Q: The target is glucose-1-phosphate adenylyltransferase from an Acidobacteriota bacterium, possibly just one domain: MLLGADFCEADDDAPARDGNPRLGIGRDVVLDRVIVDKNARIGDGARLVNEAGVMRADGDGYYIRDGVVVVPKDGVIKPGQSV

The starting nanobody, numbered sequentially rather than by an antibody scheme, is: QVQLVESGGGSVQAGGSLRLSCAASGVTGSLFSMGWFRQAPGKQREFVAAIVVSSGSTYYADSVKGRFTITRDNAKNTMYLQMDSLKPEDTAVYYCNALVWDRSSGLDSYWGQGTQVTVSS

Backbone model:
């Protein structure tokens, strides 16, 4: 259970203006120990599982804190990205 | 100065329930999330549950899904963990955690002192 219902239903299908994924969590996404805030865009096939066991990082569109992957408000994770 | 104070730990028989509380004070930045980690003797600290302040969205480790429920009292910056169907494997020190946005340092992590939960078979 990774994302609340706080984005508009019509916006689920809106094309990304900059090539980014659509609002919400894409298809075939794997999430383990992840926190996702509002309006995140997580591309199809992304794997947010912290396979390397990193305890702290600041990434593009995400943070790792105490081993947990955090996707902040408006965060973008590219399709197929592994964290 | 951010302070997190846990309470509610104790001893219980397997199958029993406990409710942990964590009160946050001194938050000067934007509180992003509150959550729980736990550490059993000889093991690494592991994620248990978290709640995002802005949305109320909740997240759980697989080992506790369906047994633990995290909630937050929006008015008091107080978070609760209802732990049902407890197992001996849940025995650990439980730590309250908060993630806070700070203007100068970014997303900062804060910890309570921990509260012991012991589940006997």
């Amino acid at each position: 259970m990774l994302l609340g219902a706080d984005f508009c239903e019509a916006d689920d299908d809106a094309p990304a203006r900059d090539g980014n994924p659509r609002l919400g969590i894409g298809r075939d996404v794997v999430l383990d120990r992840v926190i996702v805030d509002k309006n995140a865009r997580i591309g199809d096939g992304a794997r947010l599982v912290n396979e390397a066991g990193v305890m702290r990082a600041d990434g593009d569109g995400y943070y790792i804190r105490d081993g947990v992957v955090v996707v902040p408000k408006d965060g973008v994770i590219k399709p197929g990205q592994s964290v | 100065q951010v302070q997190l104070v846990e309470s509610g730990g104790g001893s219980v028989q397997a199958g029993g329930s406990l409710r942990l509380s964590c009160a946050a004070s001194g938050v000067t930045g934007s509180l992003f999330s509150m959550g729980w980690f736990r550490q059993a003797p000889g093991k690494q600290r592991e994620f248990v549950a978290a709640i995002v302040v802005s949305s109320g969205s909740t997240y759980y480790a697989d080992s506790v899904k369906g047994r633990f429920t995290i909630t937050r009292d929006n008015a008091k910056n107080t978070m609760y963990l209802q732990m049902d169907s407890l197992k001996p494997e849940d025995t650990a020190v439980y730590y309250c955690n908060a993630l806070v946005w700070d203007r100068s340092s970014g997303l900062d992590s804060y910890w309570g002192q921990g509260t012991q939960v012991t589940v006997s078979s």

How does it sit?

A: Its Phe32, Ala50 and Tyr59 gather around target Ile35, while its CDR2 serines 54 and 55 meet target Asp37 and Lys38. From CDR3, Leu99, Trp101 and Leu107 cover target Tyr63, Arg65 and Pro72, and framework aromatics lie against target Arg33, Asp66 and Val68. All structures and binding changes here are computed, with none confirmed by measurement.

Q: True or false: Ser57Trp in CDR2 would favor binding.

A: True, as predicted. Serine only grazes target Gly4, whereas tryptophan lies across Val36, Asp37 and Lys38, possibly burying more surface. This becomes the template, the best design so far, on which the next round builds.

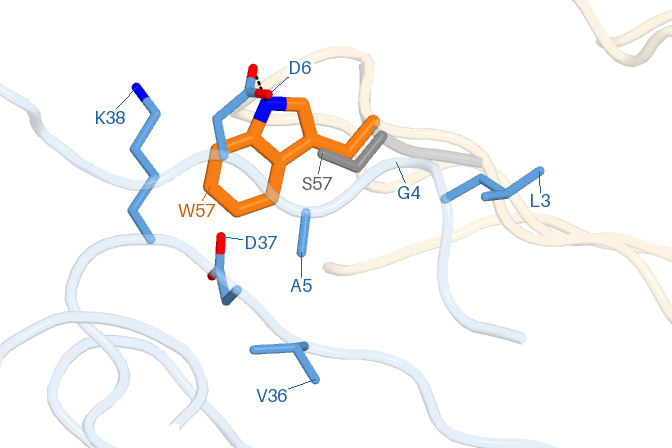
Ser57Trp near target Val36, Asp37 and Lys38, with the old side chain gray, the new orange and target residues blue. Here and below, any dashes link polar atoms that lie close in one sampled model; the text goes by what most predictions agree on, which may be fewer bonds.

Q: What happens when CDR2 carries Tyr59Phe?

A: Predicted binding improves, and the swap is kept. Tyrosine's hydrogen bond to the target's Val36 backbone goes, but the ring stays on Ile35 and Val36 and adds Leu3 and Phe7. These greasy neighbors may suit a ring without a hydroxyl.

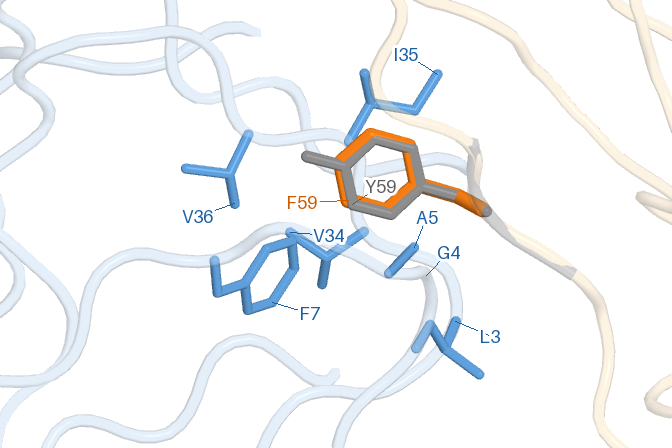
Tyr59Phe with target Leu3, Phe7, Ile35 and Val36.

Q: Assess whether Ser55Asp/Thr58Trp/Leu107His, across CDR2 and CDR3, damages binding.

A: It does, severely, in the prediction, so the template stands. Originally Ser55 touches target Lys38, Thr58 brushes Gly4, and Leu107 rests on Tyr63 and Arg65. The variant has no reliable pose, and no single swap can be blamed.

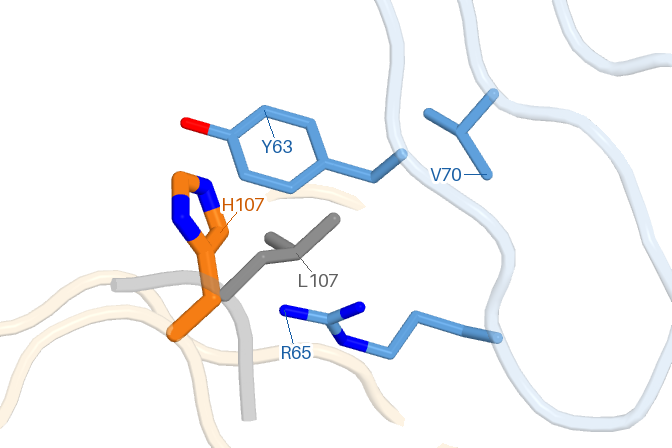
Leu107His laid onto the template's pose, with target Tyr63, Arg65 and Val70.

Q: What does Leu107Gly alone do?

A: It sharply weakens predicted binding and is dropped. Leucine covers target Tyr63 and Arg65, and its backbone hydrogen-bonds to Arg65. With glycine no convincing pose emerges, perhaps because the packing is gone and the loop is floppier.

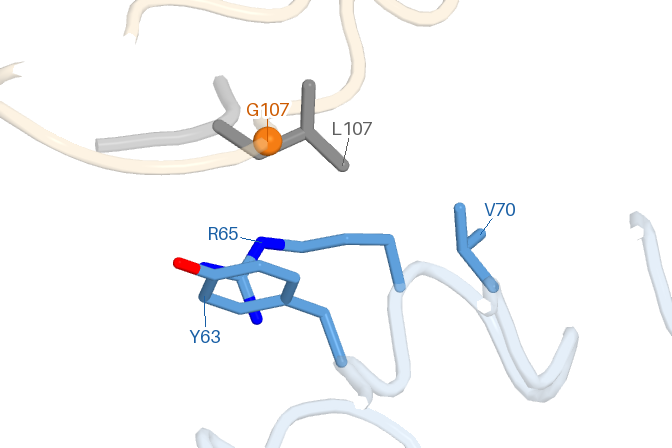
Leu107Gly with target Tyr63, Arg65 and Val70.

Q: True or false: Val52Leu in CDR2 would favor binding.

A: False; predicted binding is about the same, so valine stays. Leucine turns light contact with target Ile35 and Asp37 into real packing, but binder Ser54 loses its hydrogen bond to Asp37 and Ser55 leaves Lys38. The effects may cancel.

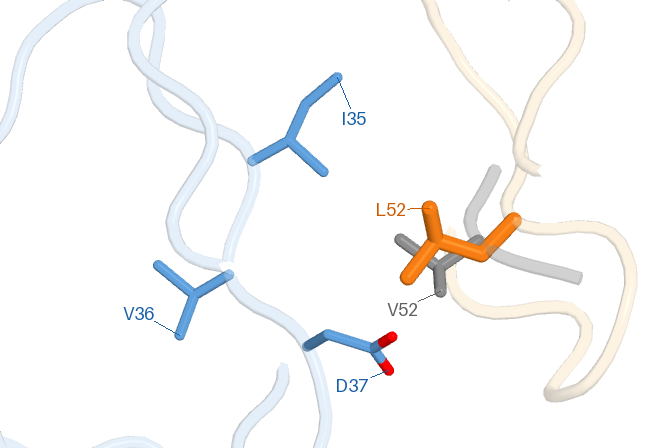
Val52Leu with target Ile35, Val36 and Asp37.

Q: What happens with Val52Lys?

A: Predicted binding deteriorates greatly, with no dependable pose, and the swap is discarded. Valine sits at the edge of target Ile35, Val36 and Asp37. Despite that nearby acid, the spot may tolerate a hydrophobic side chain but not a long, charged one.

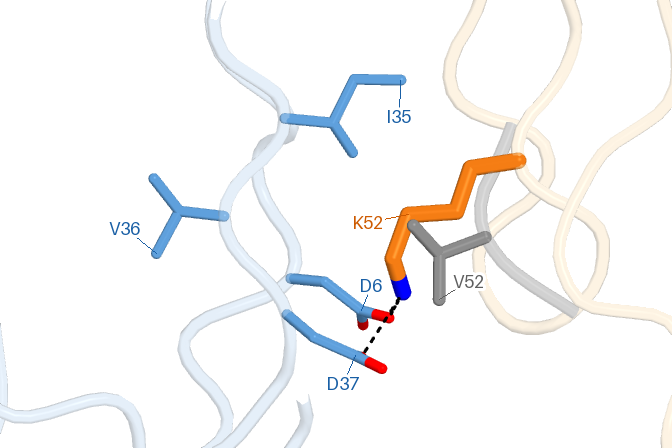
Val52Lys with target Ile35, Val36 and Asp37.

Q: Assess whether Trp101Ile in CDR3 damages binding.

A: It does; predicted binding suffers, so tryptophan remains. Its ring lies on target Tyr63 and Pro72, while isoleucine, probably too short, holds no lasting contact. Binder Phe32 gains Pro72 and Leu107 gains Val70, but Trp57 slips off Val36.

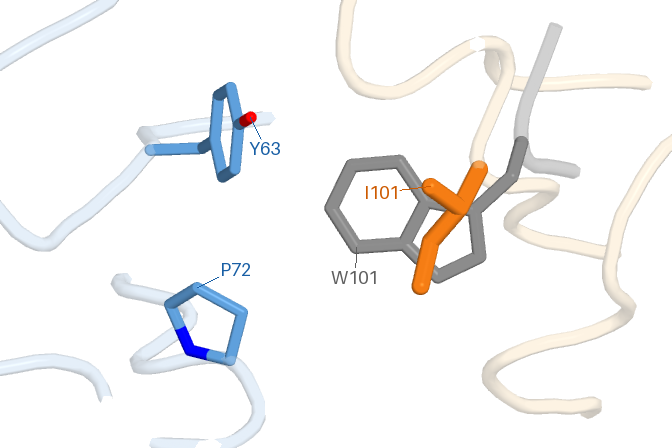
Trp101Ile with target Tyr63 and Pro72.

Q: What does Ser55Asp do by itself?

A: It strengthens predicted binding and joins the template. Aspartate keeps serine's contact with target Lys38 and adds a hydrogen bond to its backbone, apparently outweighing repulsion from target Asp37. Elsewhere, binder Phe32 reaches Pro72, and Leu99 and Leu107 reach Val70, though Leu107 stops packing on Arg65. The earlier triple's loss therefore probably involves its other swaps.

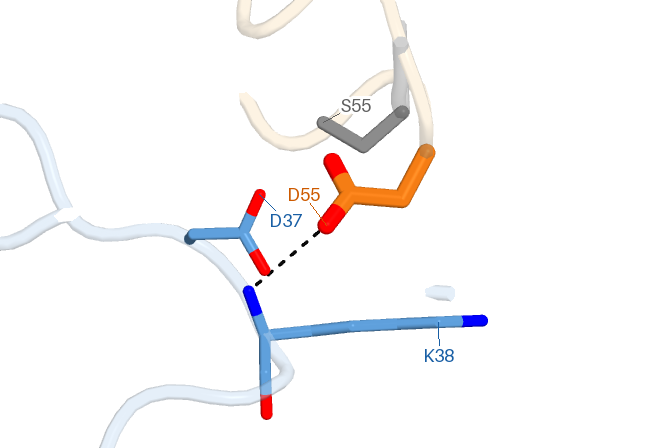
Ser55Asp with target Asp37 and Lys38.

Q: True or false: Arg103Ser in CDR3 would favor binding.

A: False; binding is predicted to be essentially unaffected. Neither residue keeps in contact with the target, which probably explains the indifference. Arginine stays.

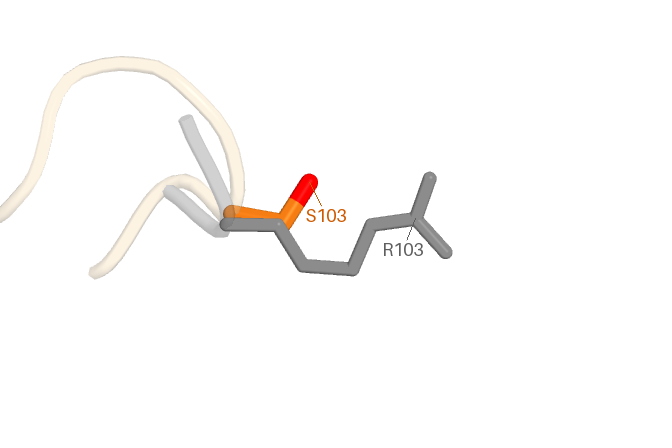
Arg103Ser, with no target residue close enough to draw.

Q: What happens when CDR2 carries Ala50Pro?

A: Predicted binding deteriorates badly, so alanine is retained. Both touch target Ile35, but with proline the pose shifts: binder Phe32 leaves Pro72, Trp57 leaves Asp37, and Asp55 loses its hydrogen bond to Lys38. Proline may distort the backbone supporting CDR2.

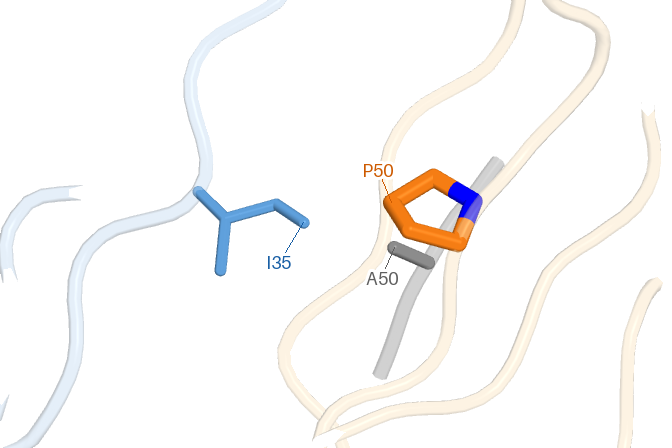
Ala50Pro with target Ile35.

Q: Assess whether the reversal Trp57Ser damages binding.

A: It doesn't; predicted binding is stable, and the template keeps tryptophan. Its ring covers target Ile25, Val36, Asp37 and Lys38, while serine merely skims Val36 and Lys38. The contacts don't explain this tie; swaps adopted since may make tryptophan dispensable.

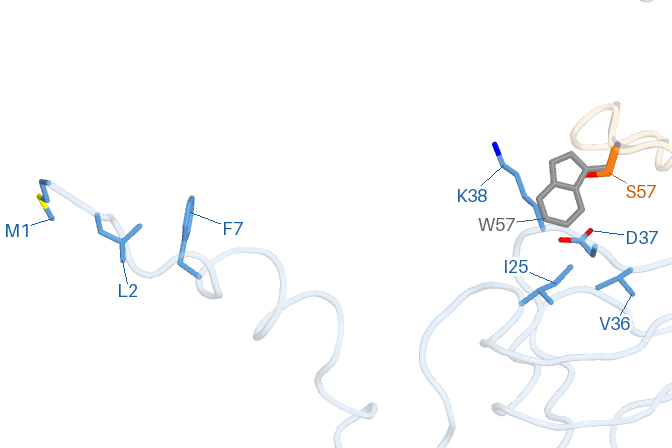
Trp57Ser with target Ile25, Val36, Asp37 and Lys38.

Q: What does Ser54Asp/Trp101Met/Ser104His, across CDR2 and CDR3, do?

A: It strengthens predicted binding, and all three carry forward. Methionine preserves tryptophan's contacts with target Tyr63 and Pro72. Position 54 gives up its hydrogen bond to target Asp37, and 104 has no stable contact either way. Binder Leu107 again packs on Arg65, while Ser109 loses its hydrogen bond to Asp66. No one swap can take the credit.

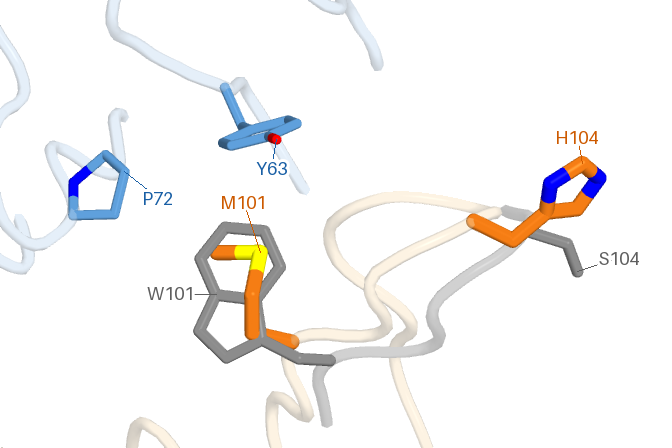
Trp101Met and Ser104His with target Tyr63 and Pro72.

Q: True or false: Asp55Asn would favor binding.

A: False; it is predicted to disfavor binding, so aspartate stays. Asparagine still touches target Lys38 and replaces repulsion from Asp37 with a hydrogen bond, but loses the bond to Lys38's backbone. That trade may be unfavorable, though the contacts don't settle it.

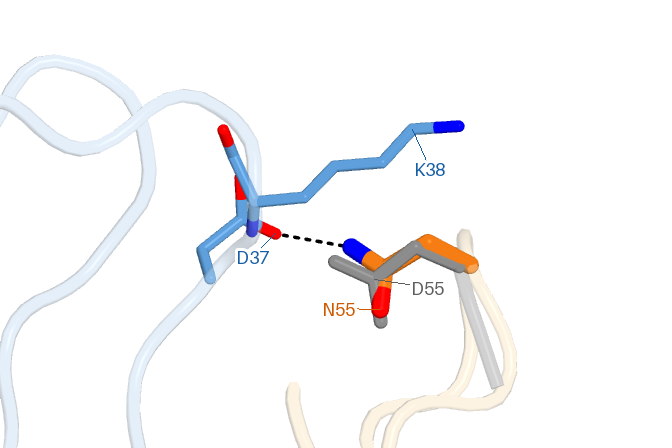
Asp55Asn with target Asp37 and Lys38.

Q: What happens with Ser33Gly in CDR1?

A: Predicted binding falls steeply, and the swap is rejected. Serine just brushes target Ile35; glycine has no lasting contact. Binder Phe47 also leaves Ile35, Trp57 gains Phe7, and Asp62 moves away from target Asp32. These modest changes hardly explain the drop, so serine may help shape the loop.

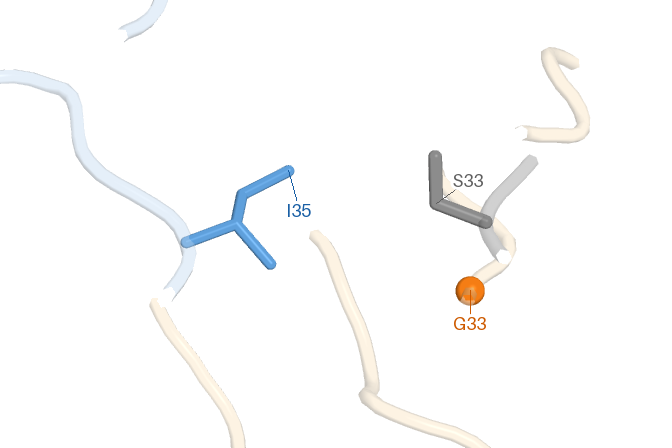
Ser33Gly with target Ile35.

Q: Assess whether Phe32Ile/Phe59Tyr/Met101Tyr, one swap in each CDR, damages binding.

A: It does; predicted binding suffers greatly, leaving the template unchanged. Beforehand, Phe32 spans target Ile35, Asp37, Val70 and Pro72, Phe59 covers Val34 through Val36, and Met101 meets Tyr63 and Pro72. Afterward there is no trustworthy pose. Tyr59 is the less favored residue in round two, but the blame here can't be divided.

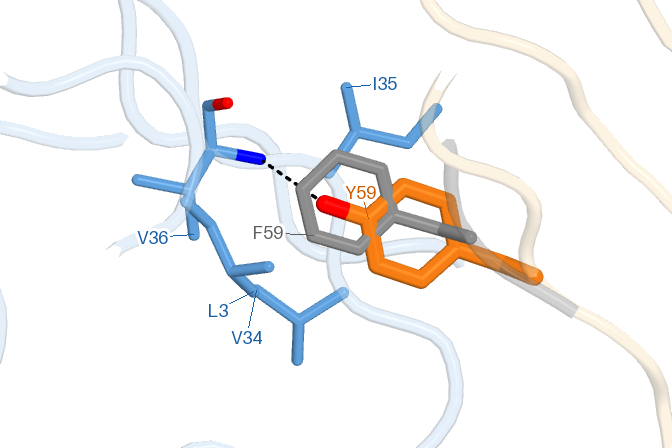
Phe59Tyr with target Val34, Ile35 and Val36.

Q: What does Asp55Gly do?

A: Nothing notable; predicted binding holds steady, and aspartate remains. Glycine only grazes target Lys38, giving up both the backbone hydrogen bond and the repulsion from Asp37, which binder Asp54 now approaches. So that bond isn't essential, and the contacts don't explain why glycine does better than asparagine.

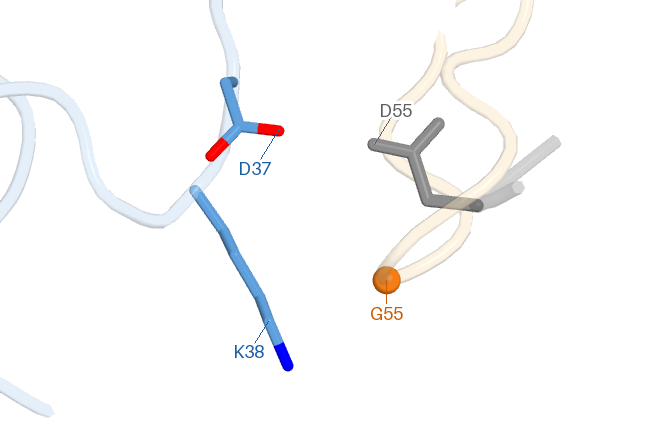
Asp55Gly with target Asp37 and Lys38.

Q: Which design is best overall?

A: The template from round twelve, carrying Ser54Asp/Ser55Asp/Ser57Trp/Tyr59Phe/Trp101Met/Ser104His. It has a confidently modelled interface and is predicted to bind far better than the start: QVQLVESGGGSVQAGGSLRLSCAASGVTGSLFSMGWFRQAPGKQREFVAAIVVDDGWTFYADSVKGRFTITRDNAKNTMYLQMDSLKPEDTAVYYCNALVMDRHSGLDSYWGQGTQVTVSS

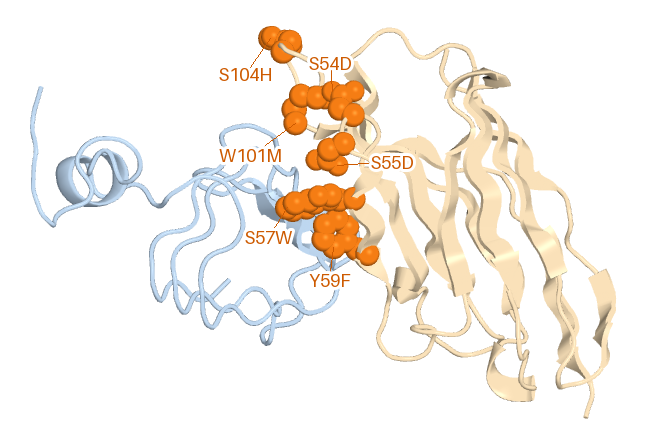
The final complex, target pale blue and binder pale orange, with side chains that differ from the start as orange spheres.

Q: What does this target want from a binder?

A: The predictions favor hydrophobic cover over two neighboring patches. Around target Val34 to Val36, that means phenylalanine at binder position 59, beside Ala50 and Phe47. Around target Tyr63, Arg65, Val70 and Pro72, it means leucine at 107 and a side chain with reach at 101, such as methionine or tryptophan. Binder Phe32 bridges the patches, and Leu99, Phe37 and Trp111 extend the contact, though none of these is tested alone.

Beside target Lys38, aspartate is favored at binder 55, with glycine comparable. Trp57 helps early but later appears optional, and 103 accepts arginine or serine. The predictions argue against glycine at 33 or 107, proline at 50, lysine at 52, asparagine at 55 and isoleucine at 101.